Q: The target is a bacterial TerB family tellurite resistance protein, with this sequence: MPPLSELGKFKRLAELFVLAMKVNLTITHEQHQMAIYCLTEYGLSEHQAESFLNSGFEKLERGLIRNPELVMQAVADAFRPRDHGYILSQIQAILETQPITEEVQKFFDRCCEYLYHEM

The starting nanobody, numbered sequentially along its chain, is: QVQLQESGGGLVQAGGSLRLSCTYSGQTRLPIAMGWFRQAPGKERETVATILRFTGSPQYADAVKGRFTISRDNAKDTVYLEMNSLKPEDTAVYYCASARVLPDGELYYNWGQGTQVTVSS

Here is the predicted structure of the unmutated complex.
């Protein structure tokens, strides 16, 4: 279980995963289970992971996430640069549960603008 | 496995121009970026220019800004490096590379064979 002082950054990460799941406007059970799995790898319980994802979905449905790039920036700021590659691999896993459309690739590119800094 | 094939290298006088091409195939996962790197004799390989597949601005090493342009043609699975105002210090083997993220978060680079660029005084 991660310390309470770190739970805020996992809420931000869950918001980013929600955005990744919604790129094609439809969410499958497989995508949702992948997002839960990715969050549990940080030591969250499945219940905590689902609670954070549900909070992110509610924000999105209520129009409270108006600029997805602000969520990407917040995740980049909250996690250390050495963790950014792993976060990108998690976003990739979520996106790859569905067909790779141009919109999926554009979303991933935007994530890379914030989370990939070394070439 | 991603396969990269470079072309367009050669010998050119200072102030001249060259266009490098890199065709890639076998990409089955979301890539992070494509890029050009170079290695001069006795020196470490260094980044020249990078580009994302669909969005974002190209990135350049300071030494080549304003002289080199990276671009892409996704219909042909090709990345280009337009090199203008070439200087003798640009002499190097130029490599194309494709970066992807592995499940553990580490970057993996697939490299081409390299193409020699020689700029004479």
């Amino acid at each position: 279980m991660p310390p309470l002082s770190e739970l805020g950054k996992f809420k931000r990460l869950a918001e980013l995963f929600v955005l990744a799941m919604k790129v094609n406007l439809t969410i499958t059970h497989e995508q949702h289970q992948m997002a839960i799995y990715c969050l549990t790898e940080y030591g969250l319980s499945e219940h905590q992971a689902e609670s954070f994802l549900n909070s992110g979905f509610e924000k999105l449905e209520r129009g409270l996430i108006r600029n997805p790039e602000l969520v990407m920036q917040a995740v980049a700021d909250a996690f250390r640069p050495r963790d950014h590659g792993y976060i990108l691999s998690q976003i990739q896993a979520i996106l790859e549960t569905q067909p790779i459309t141009e919109e999926v690739q554009k979303f991933f590119d935007r994530c890379c603008e914030y989370l990939y800094h070394e070439m | 496995q991603v396969q990269l094939q470079e072309s367009g290298g050669g010998l050119v006088q200072a102030g001249g121009s060259l266009r490098l091409s890199c065709t890639y195939s076998g990409q089955t996962r979301l890539p992070i970026a494509m890029g050009w790197f170079r290695q001069a004799p006795g020196k470490e390989r260094e980044t020249v220019a990078t580009i994302l597949r669909f969005t974002g601005s190209p990135q350049y090493a300071d030494a080549v800004k304003g002289r080199f342009t990276i671009s892409r043609d996704n219909a042909k699975d090709t990345v280009y490096l337009e090199m203008n105002s070439l200087k003798p210090e640009d002499t190097a083997v130029y490599y194309c590379a494709s970066a992807r993220v592995l499940p553990d978060g580490e970057l993996y680079y697939n490299w081409g064979q390299g193409t020699q660029v020689t700029v004479s005084s």

A: All structures and binding effects here come from computational prediction, not from experiment.

Q: What does L30M do to the binder?

A: It is predicted to impair binding severely. Leu30 in CDR1 rests against the target's Gln92, Leu95, Glu96, Ile100, Val104, Gln105 and Phe108, and makes a backbone hydrogen bond to Glu96. With methionine, no reliable binding arrangement emerges. Both side chains are hydrophobic, so this pocket probably depends on leucine's compact, branched shape.

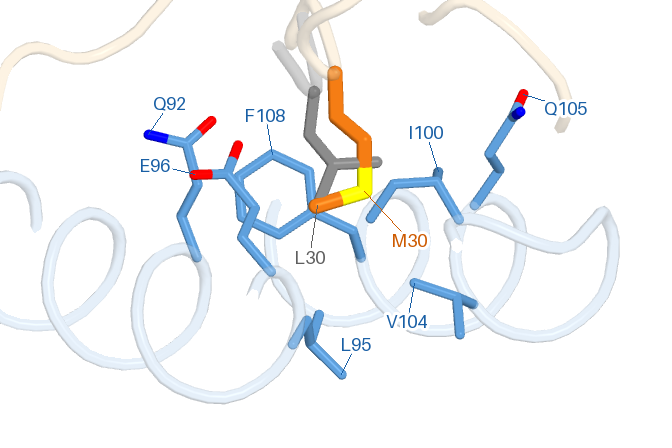
L30M beside target Leu95, Ile100, Val104 and Phe108, with the old side chain gray, the new one orange and target residues blue. The close-ups each come from a single predicted structure, whose polar contacts are dashed; the text counts only contacts that most of the models share.

Q: And F54L, in CDR2?

A: Predicted affinity is lower. Phe54 lies against the target's Glu102, Gln105 and Lys106, with a backbone hydrogen bond to Asp109. With leucine the binder shifts, and position 54 meets target Glu96, Ile100 and Phe108 instead. Binder Arg29 gains a salt bridge to target Glu41, but binder Leu30 loses its contact with target Leu95 and its bond to Glu96. The flat ring may help hold the original placement.

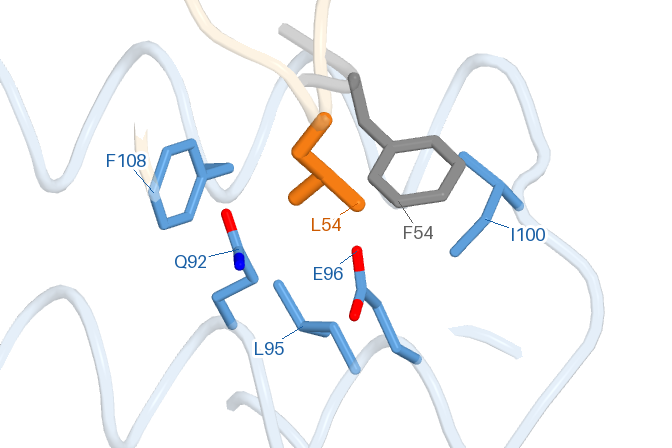
F54L near target Glu96, Ile100 and Phe108, with the old binder laid onto the new pose.

Q: How does F54M compare?

A: It scores far below the starting design in the predictions. Methionine has no dependable placement to succeed the ring's contacts with target Glu102, Gln105 and Lys106. A flexible chain seems a poor substitute for a broad, rigid face.

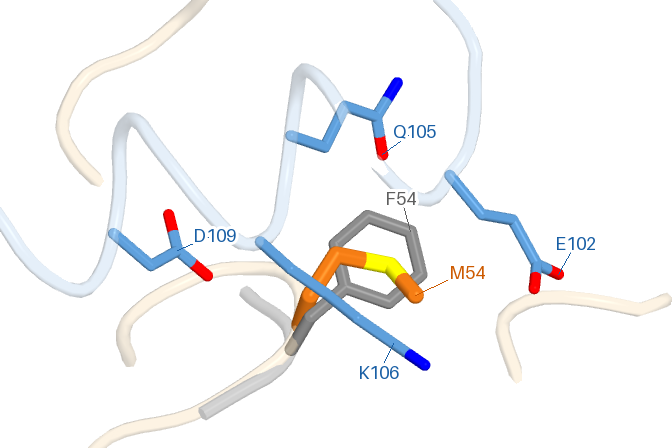
F54M with target Glu102, Gln105, Lys106 and Asp109.

Q: What about V101A+D104P, in CDR3?

A: The pair is predicted to impair binding. Binder Val101 sits against target Gly85, Leu88 and Ser89 and hydrogen-bonds through its backbone to Gln92, while binder Asp104 only grazes target Tyr86. The variant's position is uncertain. Alanine removes packing surface and proline restricts the loop, so either could be responsible.

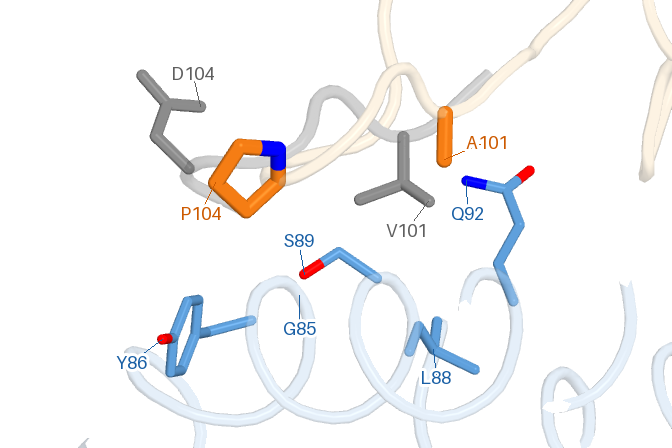
V101A+D104P laid onto the earlier pose, near target Gly85, Tyr86, Leu88, Ser89 and Gln92.

Q: How does M34F+R53W fare?

A: Predicted affinity is higher, and this becomes the best design so far. Position 34 in CDR1 makes no consistent target contact with either residue. In CDR2, Trp53 keeps the backbone bond to target Asp109 but gives up arginine's packing against Gln105.

Nearby, binder Leu52 gains contact with target Cys112, and binder Thr55 and Ser57 add hydrogen bonds to target Asp109 and Glu113, respectively. Binder Arg29 and Leu30 loosen their hold on target Glu96, and Val101 leaves target Gly85. CDR2 may sit better against the helix, though neither mutation can be credited separately.

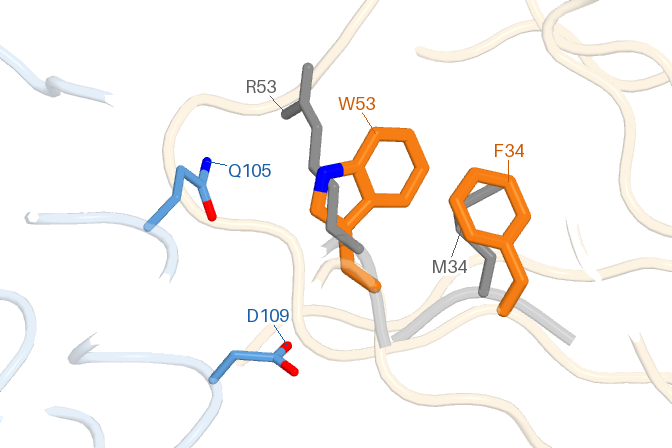
M34F+R53W with target Gln105 and Asp109.

Q: With both carried forward, what does L30F+L107P do?

A: It is predicted to impair binding greatly. Binder Leu30 fills the pocket around target Leu95 and Phe108, and Leu107 in CDR3 leans on target Tyr116. The variant cannot be placed with confidence. Phenylalanine may crowd the pocket, or proline may distort CDR3.

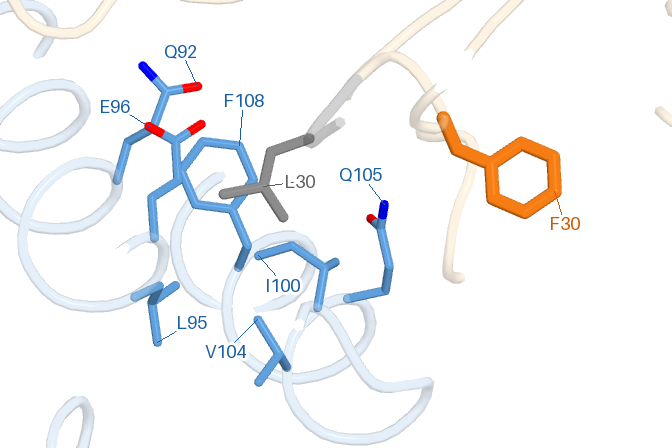
L30F laid onto the earlier pose, among target Leu95, Ile100, Val104 and Phe108.

Q: What happens with V101L?

A: Predicted affinity is much lower. Like valine, the binder's Leu101 touches target Leu88 and Ser89 and keeps the backbone bond to Gln92, so the contacts do not explain the drop. Valine's shorter side chain, branched next to the backbone, may suit the space or the loop better.

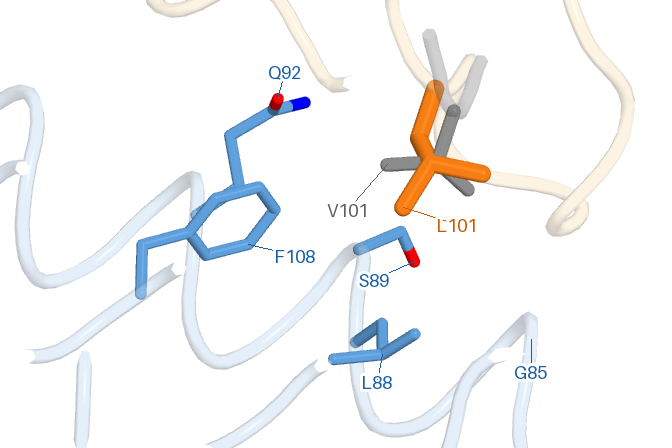
V101L with target Leu88, Ser89, Gln92 and Phe108.

Q: And G56K+P103H?

A: In the predictions, this variant scores far below the best design so far and has no clear docking position. Gly56 in CDR2 only brushes target Asp109, while Pro103 in CDR3 makes a backbone hydrogen bond to target Ser89. Glycine permits unusual backbone angles and proline limits them, so either replacement could reshape a loop.

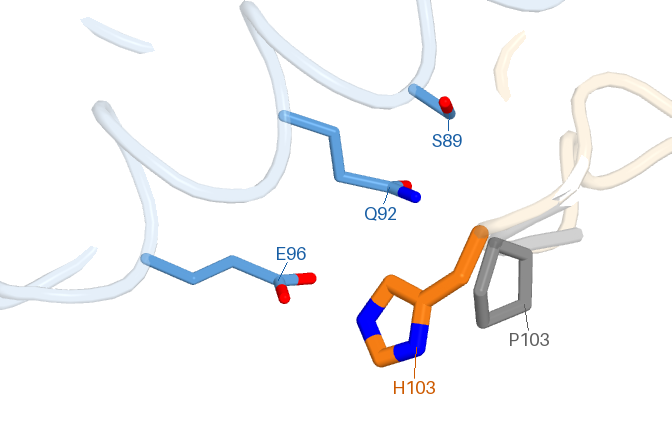
P103H laid onto the earlier pose, near target Ser89, Gln92 and Glu96.

Q: What comes of I32L+L52V?

A: Predicted affinity is far lower. Ile32 in CDR1 nestles against target Phe108, Cys112 and Tyr116, and Leu52 in CDR2 against target Asp109, Cys112 and Glu113. The variant yields no trustworthy complex. One mutation moves a branch and the other shortens a side chain, and either could spoil the fit around Cys112.

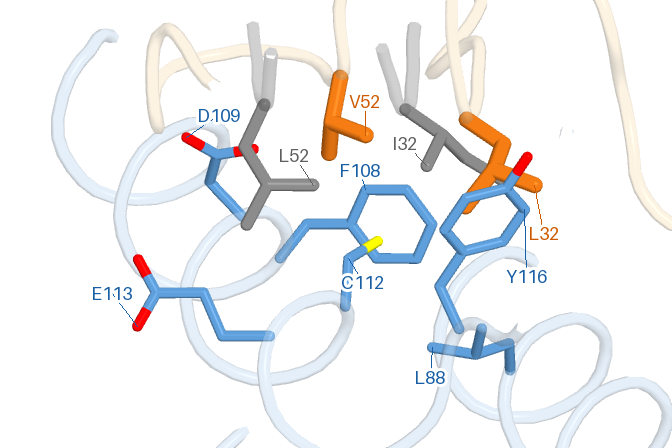
I32L+L52V with target Phe108, Asp109, Cys112, Glu113 and Tyr116.

Q: What about L52F+L107I?

A: This pair is predicted to impair binding. The binder adopts a different pose, in which Phe52 keeps target Cys112 but trades Asp109 and Glu113 for Tyr116. Binder position 107 moves from target Tyr116 to Met119. The larger ring might force this rearrangement, but isoleucine's altered branching could also contribute.

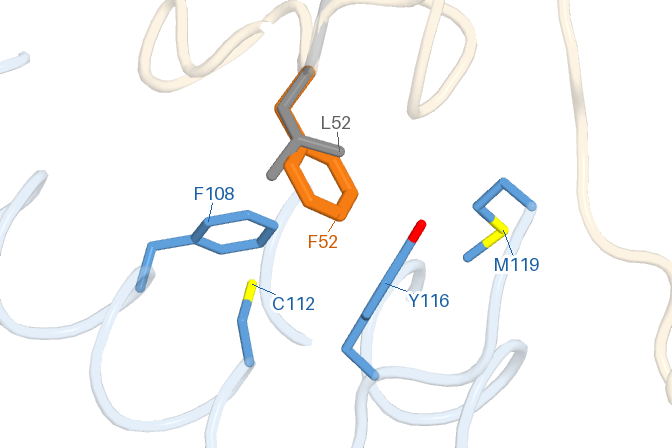
L52F near target Phe108, Cys112, Tyr116 and Met119, with the old binder laid onto the new pose.

Q: How does R29E+L102P do?

A: Its predicted affinity is much lower, and its placement is unreliable. Both original residues are peripheral: binder Arg29 skims target Glu96, Gln98 and Ile100, and binder Leu102 skims target Ser89. Glutamate could be repelled by Glu96, while proline could bend CDR3 beside Val101. The two effects cannot be separated.

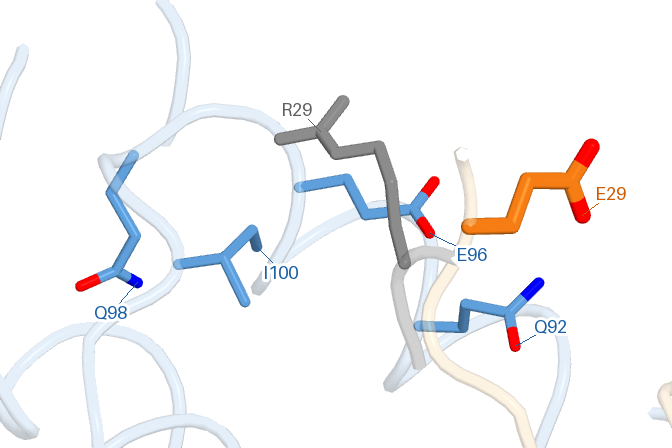
R29E with target Gln92, Glu96, Gln98 and Ile100.

Q: And F54R+Y109W?

A: The combination is predicted to impair binding sharply. Binder Phe54 now lies along target Glu102, Lys106 and Asp109, whereas binder Tyr109 in CDR3 hardly reaches target Tyr116. Although arginine might pair with those acidic residues, no convincing complex forms. This fits a need for the ring at 54, though the bulkier tryptophan may share the blame.

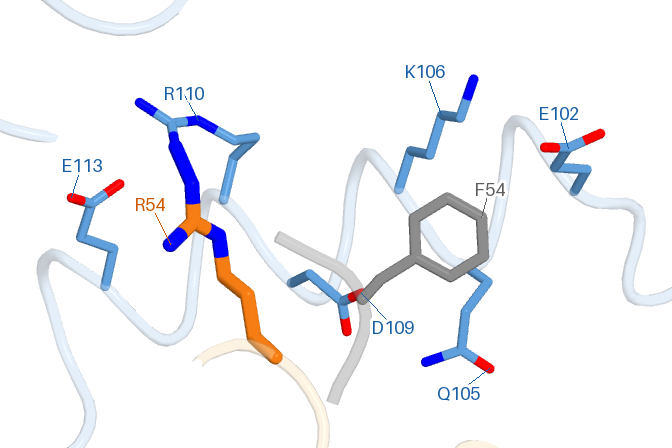
F54R with target Glu102, Lys106, Asp109, Arg110 and Glu113.

Q: What does T55S do?

A: It is predicted to improve binding and is carried forward. Thr55 in CDR2 packs against target Asp109 and hydrogen-bonds to Asp109 and Glu113. Serine keeps the backbone and side-chain bonds to Asp109 but loses the packing and the Glu113 bond, while framework Phe37 of the binder gains contact with target Glu118. Removing a methyl group may let the binder settle more comfortably while retaining the useful hydroxyl.

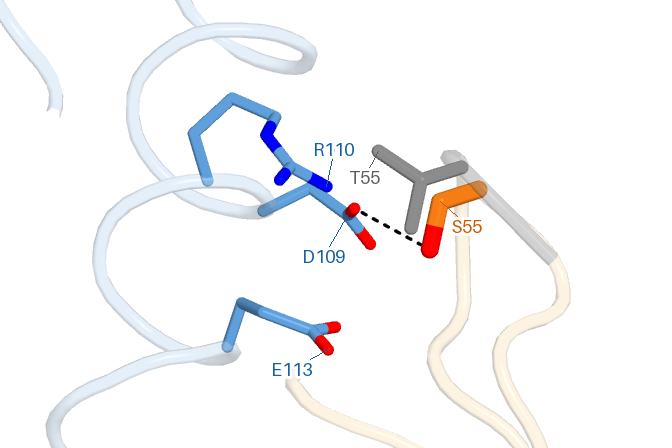
T55S with target Asp109, Arg110 and Glu113.

Q: On that design, what about P103S?

A: Predicted affinity is essentially unchanged, so proline stays. Binder position 103 hydrogen-bonds to target Ser89 with either residue. Because that bond uses the backbone, it plausibly does not need proline's ring.

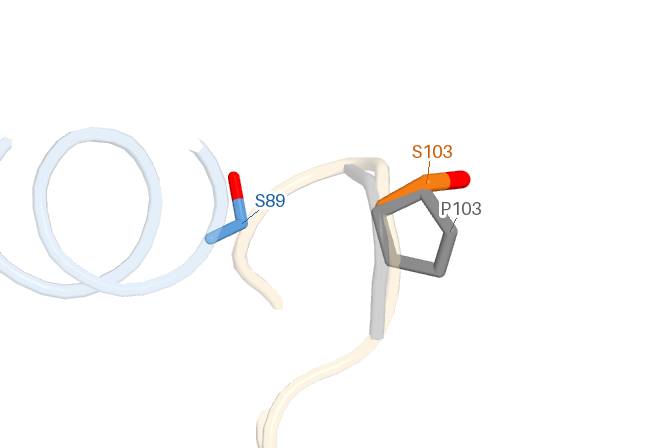
P103S with target Ser89.

Q: How does V101L behave with Ser55 present?

A: It scores far below the best design so far in the predictions. Leucine again retains the contacts with target Leu88, Ser89 and Gln92. Farther away, binder Ala33 loses target Tyr116, and binder Phe37 and Thr50 lose target Glu118. The extra length may nudge the binder off the far end of the site.

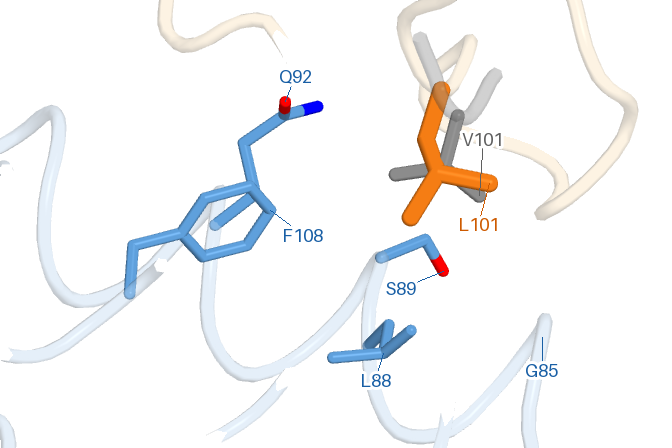
V101L beside target Gly85, Leu88, Ser89, Gln92 and Phe108.

Q: And P31S+L102F?

A: Predicted affinity is lower. Binder position 31 in CDR1 only grazes target Phe108, adding Gln105 as serine, and binder position 102 only grazes target Ser89, adding Gly85 as phenylalanine. Yet the binder shifts: Phe54 reaches target Cys112, Glu113 and Tyr116, while Ala33 loses target Tyr116, and Phe37 and Thr47 lose target Glu118. One or both edge positions may matter by shaping their loops.

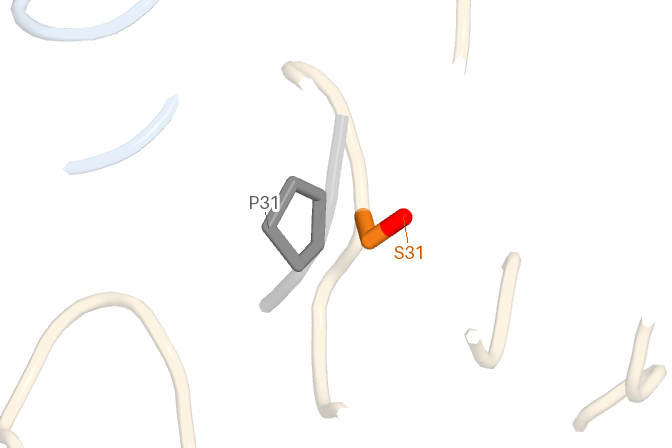
P31S, with no target residue close enough to be drawn.

Q: What does I32V+P103S give?

A: It is predicted to impair binding. Binder Val32 still meets target Phe108, Cys112 and Tyr116, and Ser103 keeps the backbone bond to target Ser89. Binder Leu30 and Trp53 gain contacts, but Phe37 and Tyr109 lose target Glu118, and Gln59 loses target Met119. Since P103S alone is neutral, I32V is the likelier cause, perhaps because valine fills the hydrophobic patch less fully.

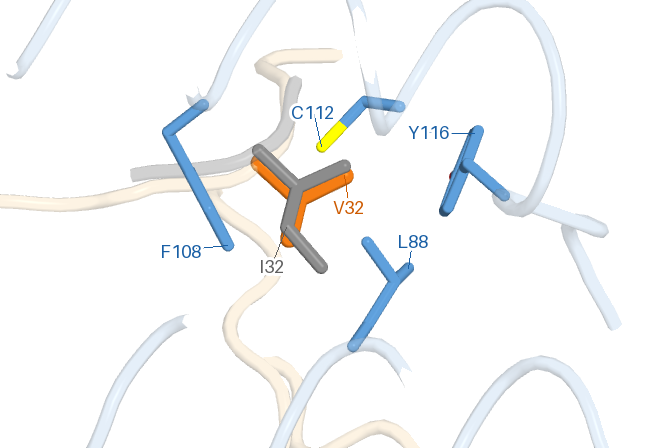
I32V with target Leu88, Phe108, Cys112 and Tyr116.

Q: How about L30T+G105S?

A: Predicted affinity is far lower, and the binder's position becomes uncertain. Threonine is smaller and more polar than binder Leu30, and probably a poor match for target Leu95, Ile100 and Phe108. Gly105 in CDR3 only brushes target Gly85, Tyr86 and Ser89, but adding a side chain there could also disturb the loop.

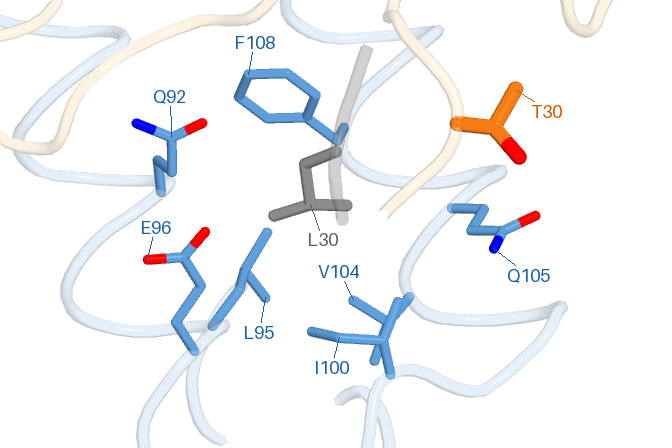
L30T laid onto the earlier pose, among target Leu95, Ile100, Val104 and Phe108.

Q: And R29S?

A: It is predicted to improve binding and is kept. Binder Arg29 makes only glancing contact with target Glu96 and Ile100, its initial salt bridge having gone, and serine just brushes Glu96. No new contact explains the gain. A small, neutral residue may simply be easier to accommodate beside Leu30.

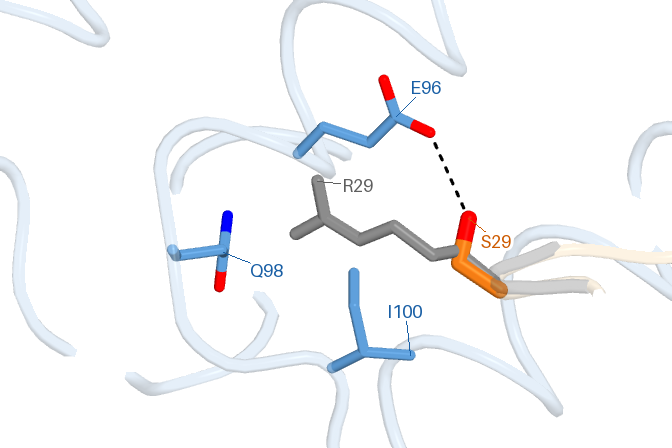
R29S with target Glu96, Gln98 and Ile100.

Q: Which design is best overall?

A: The one carrying R29S+M34F+R53W+T55S. Its predicted affinity is far higher than that of the starting design, and its interface is modelled with confidence.

Its sequence is: QVQLQESGGGLVQAGGSLRLSCTYSGQTSLPIAFGWFRQAPGKERETVATILWFSGSPQYADAVKGRFTISRDNAKDTVYLEMNSLKPEDTAVYYCASARVLPDGELYYNWGQGTQVTVSS

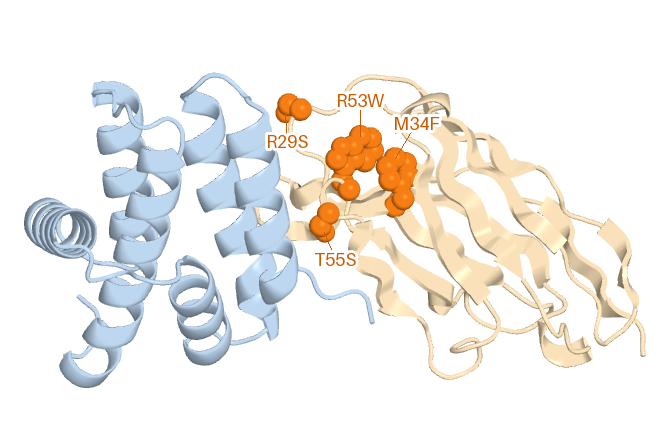
The final complex, with the target pale blue, the binder pale orange and the side chains that differ from the start as orange spheres.

Q: What does this target want from a binder?

A: The predictions favor closely fitting hydrophobic side chains against its helices. On the binder, that means Leu30 in the pocket lined by target Leu95, Ile100 and Phe108, Ile32 against target Phe108, Cys112 and Tyr116, and Val101 against target Leu88 and Ser89. Binder Leu52 beside target Cys112 and Leu107 on target Tyr116 complete this set, although those two are changed only in pairs.

In CDR2, the predictions favor an aromatic ring at 54 along target Glu102 and Lys106, and a small hydroxyl residue at 55 bonding to target Asp109, with Ser57 reaching target Glu113. Phe34 and Trp53 are favored as a pair. At the rim, serine beats arginine at binder position 29, and 103 accepts proline or serine. Binder Phe37, Thr47, Thr50 and Tyr109 meet target Glu118, and several lower-scoring variants lose some of those contacts.

The predictions argue against replacing Leu30 or Phe54, lengthening Val101 and, probably, shortening Ile32. New prolines in CDR3 and replacements of loop glycines also warrant caution, though they appear only alongside other mutations. On this surface, shape appears to matter so much that even swapping one hydrophobic residue for another can cost a great deal of predicted affinity.